# Mutating a nanobody against S-adenosylmethionine decarboxylase

The starting design was a 121-residue nanobody that sat across a helix and a neighbouring strand of S-adenosylmethionine decarboxylase proenzyme from a Bdellovibrionales bacterium. All structures and binding effects here were predicted by computation, and none was measured.

Target: MNLDPDMSPESEEFEHLLGLHTIVEYIGAEREVIAHASALEPILLEAVRVCGATYIDHRVNQFVPYGASGVVLIAESHISFHSWPEHCYMAMDLFTCNLSMDASGAVQYVADRIGAERFESRVLKRGF

Starting nanobody: QVQLVESGGGLVQAGGSLRLSCAASGFTGNVWRMEWYRQAPGKEREGVASVTGYGHGTRYADSVKGRFTISRDNAKNTVYLQMNSLKPEDTAVYYCNVNVYYLDYGSKNYWGQGTQVTVSA

Predicted complex (target, then binder):
């Protein structure tokens, strides 16, 4: 385990670092919030603003009896999510070609709005 | 090295007030959640108050609602607990807990060593 994790997008492994893909596990989220696309949609749209991304479009889907998934298209790529209210859990990912974008702020904002008890994230460097 | 420095505890008469503070330093991530817990002799540690950076996660234990107020100063990474109308049953060691978010890891909790609050009848 990394006792002092400081995340840097720098990678000497890539000739072309083209994007950062943040993968998030939201754990202990409030069921009533993550059960409904209507509750999650405004939260995810505001997360676009929080990270400084440029909104293009979105689509969300409500599952029966509960749960939602969706994608928000941004000029920098996307944010997507899928919730499992029965597990108080939501998965989210944020992909951006803007290496200076505030992914941390968006991740934290969503955690706050869905009432997550904790969350974990990892960053995948994309390129070749 | 992450450090949490709690202060503001002490002895106070019932009906009085105290203000606790906890300053967090020594980390490279963002302080996401700051909380106060307490543990009275012979009892399990319990959550008292919690606050997040965007304000949507502010919560209080039922036993302290209306009497205690949690607040934070993000520039100083410091959380405060204003405790008013104190009762003998508020006597406990109060612990600061901060959750620091690291983008390529997730969040990690850090605990302070505690500060004693004693409320005399």
């Amino acid at each position: 385990m990394n006792l002092d994790p400081d995340m840097s997008p720098e990678s000497e492994e890539f000739e072309h670092l083209l994007g950062l893909h943040t993968i998030v596990e939201y754990i202990g989220a409030e069921r009533e919030v993550i059960a409904h696309a209507s509750a999650l949609e405004p939260i995810l749209l505001e997360a676009v603003r929080v990270c400084g991304a440029t909104y293009i479009d979105h689509r969300v889907n409500q599952f029966v009896p509960y749960g939602a998934s969706g994608v928000v298209l941004i000029a920098e790529s996307h944010i997507s999510f899928h919730s499992w209210p029965e597990h108080c859990y939501m998965a989210m990912d944020l992909f951006t070609c803007n290496l200076s974008m505030d992914a941390s702020g968006a991740v934290q904002y969503v955690a706050d709005r869905i009432g997550a008890e904790r969350f974990e994230s990892r960053v995948l460097k994309r390129g070749f | 090295q992450v450090q949490l420095v709690e202060s503001g505890g002490g002895l106070v008469q019932a009906g009085g007030s105290l203000r606790l503070s906890c300053a967090a330093s020594g980390f490279t991530g963002n302080v996401w959640r700051m909380e106060w817990y307490r543990q009275a002799p012979g009892k399990e540690r319990e959550g008292v108050a919690s606050v997040t950076g965007y304000g949507h996660g502010t919560r209080y234990a039922d036993s302290v609602k209306g009497r205690f107020t949690i607040s934070r100063d993000n520039a100083k990474n410091t959380v405060y607990l204003q405790m008013n109308s104190l009762k003998p049953e508020d006597t406990a060691v109060y612990y600061c807990n901060v959750n620091v978010y690291y983008l390529d890891y997730g969040s990690k909790n850090y605990w302070g060593q505690g500060t004693q609050v004693t409320v005399s009848a």

Numbering is sequential along each chain, without an antibody scheme. CDR2 gathered around target Asp112 on the helix, while CDR3 followed the target strand from Phe119 to Val123. The binder's Trp32 and Tyr101 each bridged helix and strand.

## CDR3 and CDR2 across strand and helix

Leu103→Tyr ranked worse than the starting design, which remained the baseline (the best design so far). Leucine had rested against target Ser104 and Val123. The candidate could not be placed reliably, so its contacts offered no explanation.

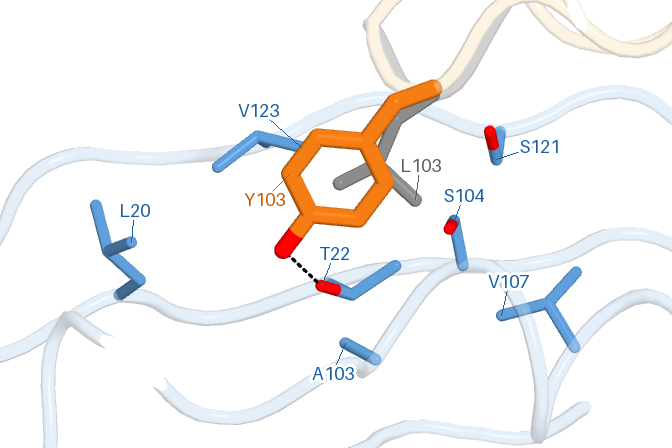
Leu103→Tyr near target Thr22, Ser104 and Val123, with the old side chain gray, the new one orange and target residues blue. The close-ups each come from a single predicted structure, whose polar contacts are dashed; the text follows the consensus of the predictions, so the two can differ.

Tyr54→Ile/Tyr101→His/Tyr102→Gln/Leu103→Ile ranked far worse. The original residues had covered the target's helix, strand and Pro5, and no dependable pose emerged without them. Lost aromatic surface was a plausible cause, though no single mutation could be blamed.

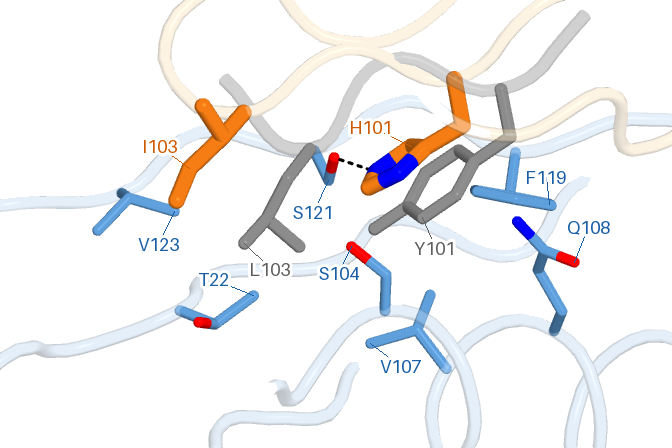
Tyr101→His/Leu103→Ile among target Ser104, Phe119 and Val123.

Gly53→Lys ranked far better and became the baseline. Glycine had made no lasting contact, and lysine only grazed target Gln108 and Asp112. Elsewhere, hydrogen bonds appeared from binder Thr28 to target Asp6 and from binder Trp32 to the target's Gln108 backbone. Replacing a flexible glycine may have steadied CDR2, and a positive charge may have suited the nearby aspartate.

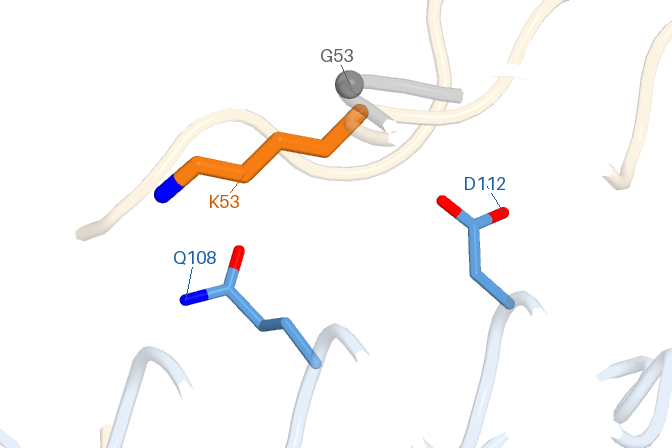
Gly53→Lys beside target Gln108 and Asp112.

With Tyr101→Ile, the design ranked far worse. The tyrosine had lain against target Ser104, Val107, Gln108 and Phe119 and hydrogen-bonded to Ser121. Isoleucine gave no trustworthy pose, perhaps because it lacked both the reach and the hydroxyl.

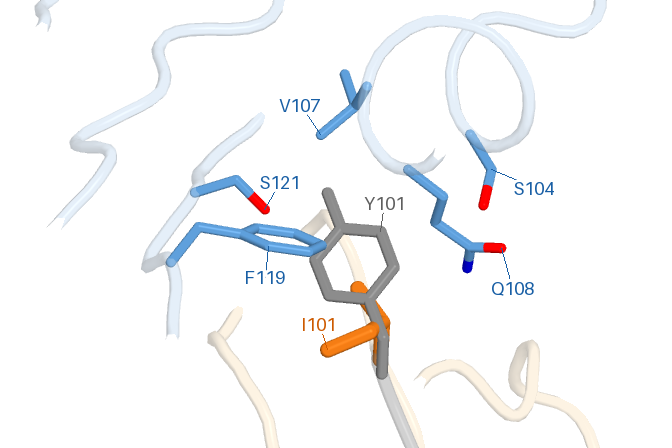
Tyr101→Ile among target Val107, Phe119 and Ser121.

Tyr54→Pro also ranked far worse, and its placement was uncertain. Tyrosine had covered target Val50, Gln108 and Tyr109, with a backbone hydrogen bond to Asp112. Proline has neither an aromatic ring nor a backbone NH, so it probably disrupted both roles.

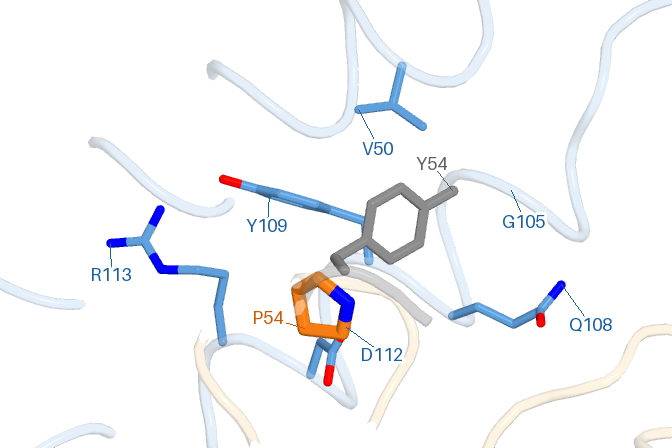
Tyr54→Pro, laid onto the baseline pose, near target Gln108, Tyr109 and Asp112.

Leu103→Tyr, now tried alongside Lys53, ranked better and was kept. Tyrosine preserved leucine's packing and its backbone bond to target Ser121, while also reaching target Ala103 and hydrogen-bonding to Thr22. Only Lys53 distinguished this candidate from the first, suggesting that the larger ring's value depended on how the rest of the binder was seated.

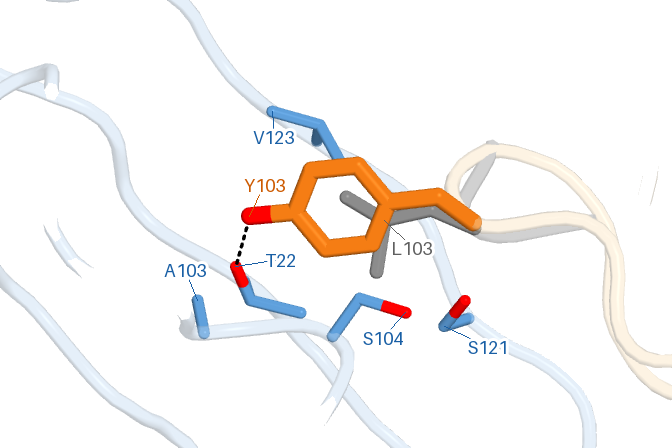
Leu103→Tyr among target Thr22, Ala103 and Val123.

The combination Thr28→Ser/Tyr103→Leu/Tyr105→Ser/Ser107→Val ranked worse. Leucine gave up target Thr22 and Ala103, and binder positions 105 and 107 lost their backbone pairing with target Ser121 and Phe119. Position 28 had no stable contact before or after. A looser hold on the strand was the likely cost.

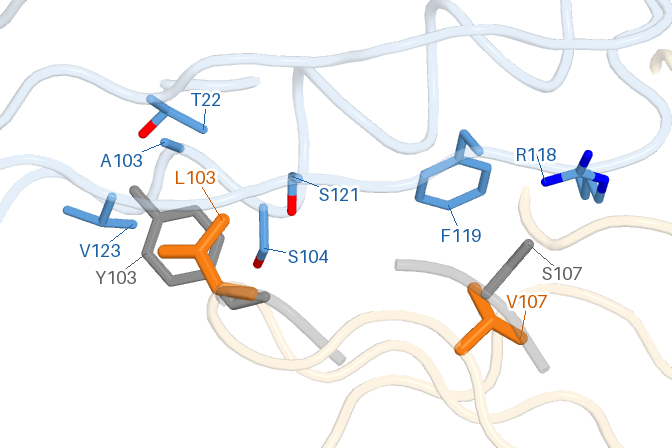
Tyr103→Leu/Ser107→Val near target Thr22, Phe119 and Val123.

## The CDR2 turn at target Asp112

Gly55→Pro ranked far worse and left no reliable pose. The glycine backbone had hydrogen-bonded to target Asp112. Proline cannot donate that bond and may also have distorted the turn.

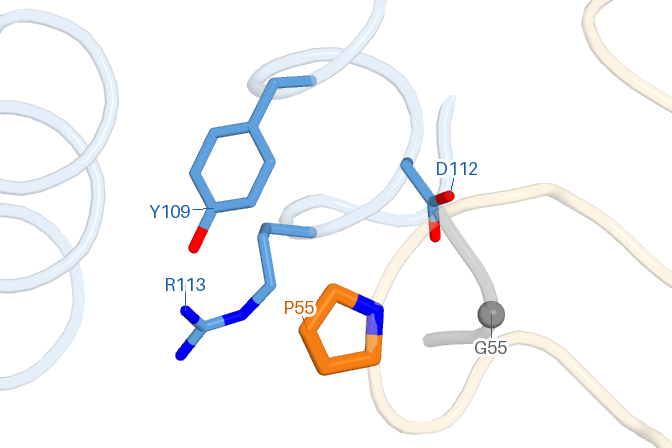
Gly55→Pro, superimposed on the baseline pose, beside target Tyr109, Asp112 and Arg113.

A far worse ranking followed Lys53→Ala/Tyr54→Phe/Tyr103→Arg/Tyr105→Phe. Alanine lost the hydrogen bond that lysine by then made to target Gln108, and Phe54 lost tyrosine's bond to the target's Gly105 backbone. Binder positions 54 and 55 stopped bonding to target Asp112, while Arg103 kept only its backbone bond to target Ser121. Phe105 added packing against target Pro5, apparently too little to compensate.

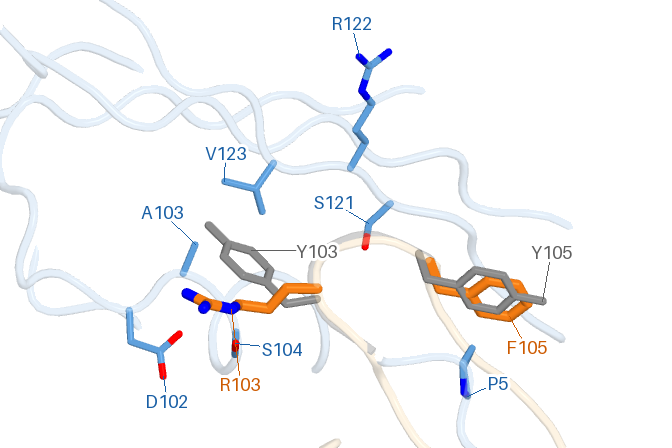
Tyr103→Arg/Tyr105→Phe near target Pro5, Ser104 and Ser121.

Thr52→Gly ranked far worse too, with no convincing placement. Threonine had both touched and hydrogen-bonded to target Asp112. Removing its side chain probably cost the carboxylate a partner and loosened the loop.

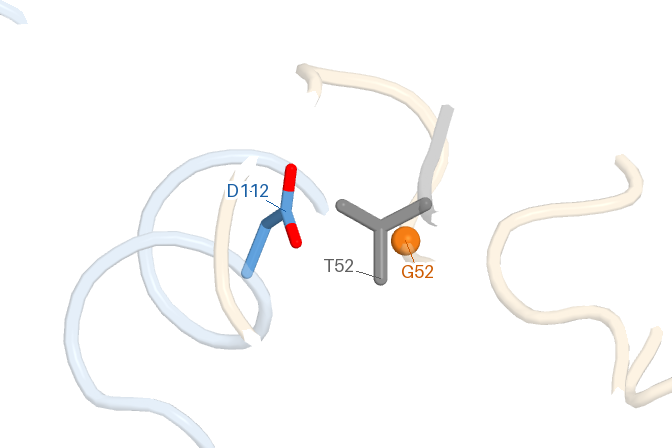
Thr52→Gly beside target Asp112.

## The target's N-terminal loop and the aromatic contacts

Asn30→Asp/Asp104→Gln/Ser107→Asn/Lys108→Tyr ranked better, and all four mutations entered the baseline. Where Asn30 had merely brushed target Ser104 and Gln108, aspartate hydrogen-bonded to both. Tyr108 met target Pro5, whereas lysine had found no steady partner. Gln104 and Asn107 stayed against target Val123 and Phe119 but lost the hydrogen bonds there.

The pose also shifted: binder Trp32 gained packing with target Glu117 and Arg118, binder Tyr102 reached target Met7, and binder Arg59 lost a salt bridge to target Glu30. The gain could not be assigned to any one mutation.

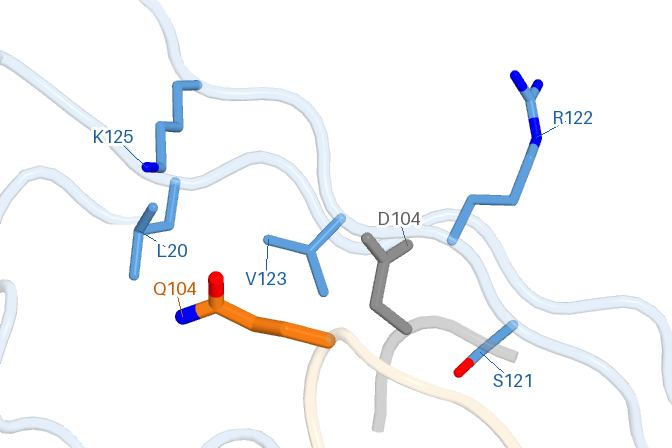
Asp104→Gln near target Arg122, Val123 and Lys125.

Against this baseline, Tyr103→Val ranked far worse. Valine still touched target Ser104 and Val123 and regained a backbone bond to Ser121, but it no longer contacted Thr22 or Ala103. Binder Tyr102 and Tyr105 also came away from target Met7. Valine was probably too short to fill the site.

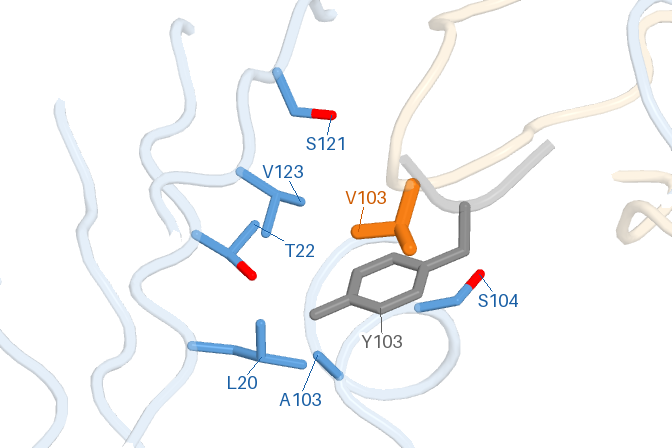
Tyr103→Val among target Thr22, Ala103 and Val123.

Thr28→Val/Tyr101→His/Tyr108→His/Asn109→Ser likewise ranked far worse. His101 kept target Gln108 and Phe119 and hydrogen-bonded to Ser104, but lost Val107 and Ser121. His108 left target Pro5. Binder positions 28 and 109 had offered little or no contact, making the smaller rings the likelier cause.

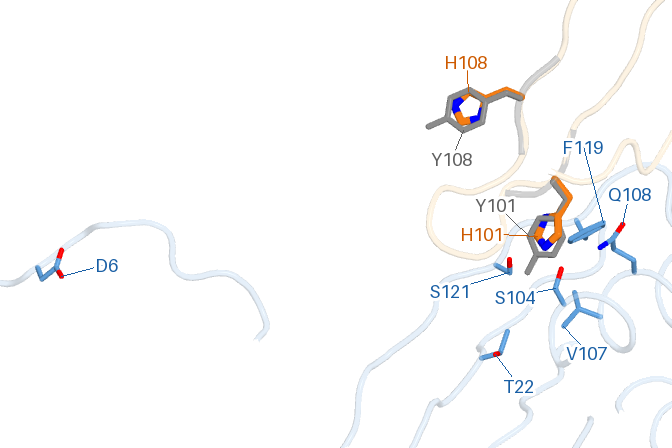
Tyr101→His/Tyr108→His with target Asp6, Val107, Phe119 and Ser121.

On its own, Tyr108→Ile ranked worse. Isoleucine still met target Pro5, although binder Trp32 lost its packing with target Glu117. Aromatic rings often stack well on proline, but the local contacts did not clearly explain the difference.

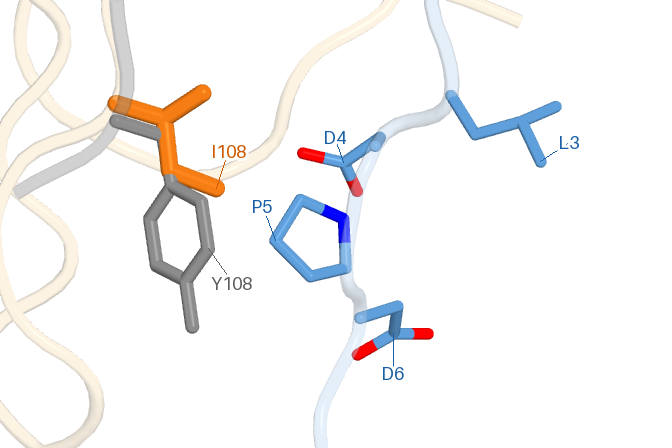
Tyr108→Ile beside target Leu3, Asp4, Pro5 and Asp6.

The Tyr54→Ala candidate ranked far worse. Alanine retained the backbone bond to target Asp112 but lost contact with target Gln108 and Tyr109, and binder Gly55 lost its own bond to the aspartate. The ring therefore seemed both to cover the helix and to position the turn.

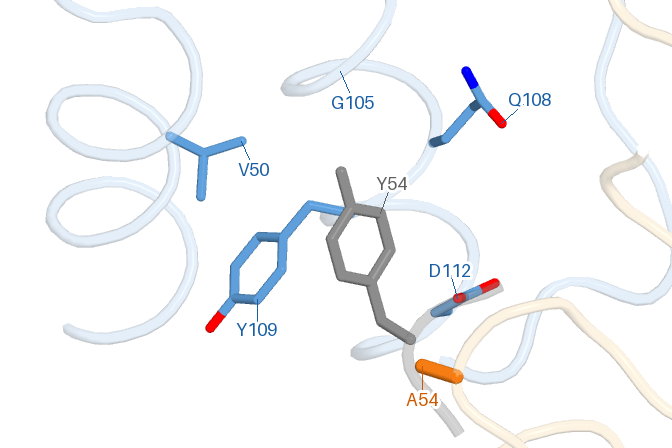
Tyr54→Ala near target Gln108, Tyr109 and Asp112.

Tyr54→Ser/Tyr103→Lys/Tyr105→Phe/Tyr108→Ser ranked far worse and could not be positioned with confidence. These tyrosines had touched the target's helix, strands and N-terminal loop. Losing rings in all those areas probably hurt, but the effects were not separable.

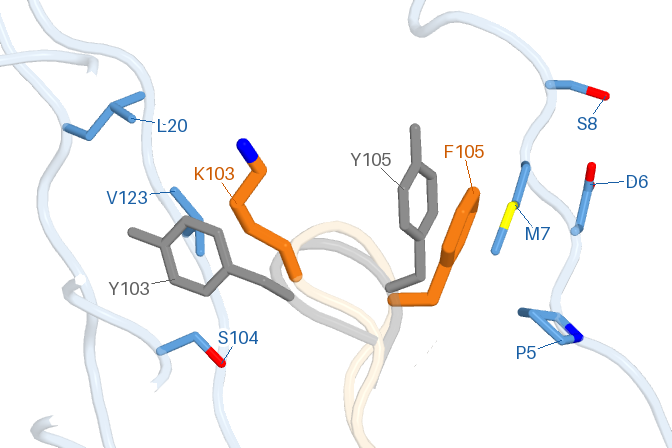
Tyr103→Lys/Tyr105→Phe, overlaid on the baseline pose, near target Met7, Ser104 and Val123.

## The whole interface

The best design carried Asn30→Asp/Gly53→Lys/Leu103→Tyr/Asp104→Gln/Ser107→Asn/Lys108→Tyr. It ranked far better than the start, and its interface was predicted with confidence.

Final nanobody: QVQLVESGGGLVQAGGSLRLSCAASGFTGDVWRMEWYRQAPGKEREGVASVTKYGHGTRYADSVKGRFTISRDNAKNTVYLQMNSLKPEDTAVYYCNVNVYYYQYGNYNYWGQGTQVTVSA

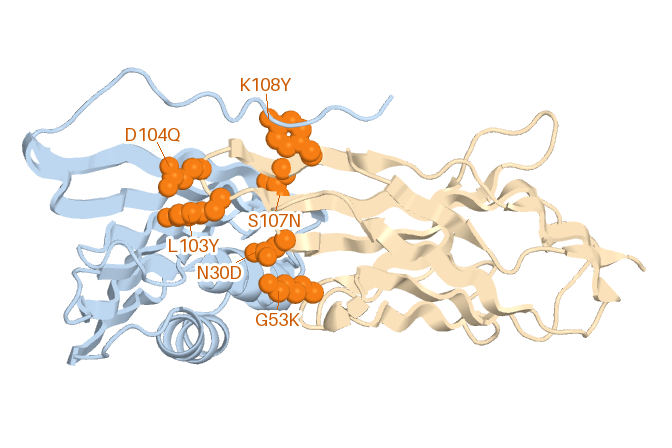
The final complex, with the target pale blue, the binder pale orange and side chains that differ from the start as orange spheres.

The predictions favored binder tyrosines at position 54 on the helix, at 101 between helix and strand, and at 103 reaching target Thr22, the last only once Lys53 was present. Tyrosine was also preferred to isoleucine at binder position 108, against target Pro5. Binder Trp32 packed broadly but was never mutated, and Asp30, Gln104 and Asn107 were supported only as part of a group.

Around target Asp112, the predictions favored a CDR2 turn offering hydrogen-bond donors from the Thr52 hydroxyl and the backbone at 54 and 55, with lysine rather than glycine at 53. The changes to avoid for predicted binding were proline at 54 or 55, glycine at 52, and smaller side chains in place of the tyrosines at 54, 101 and 103.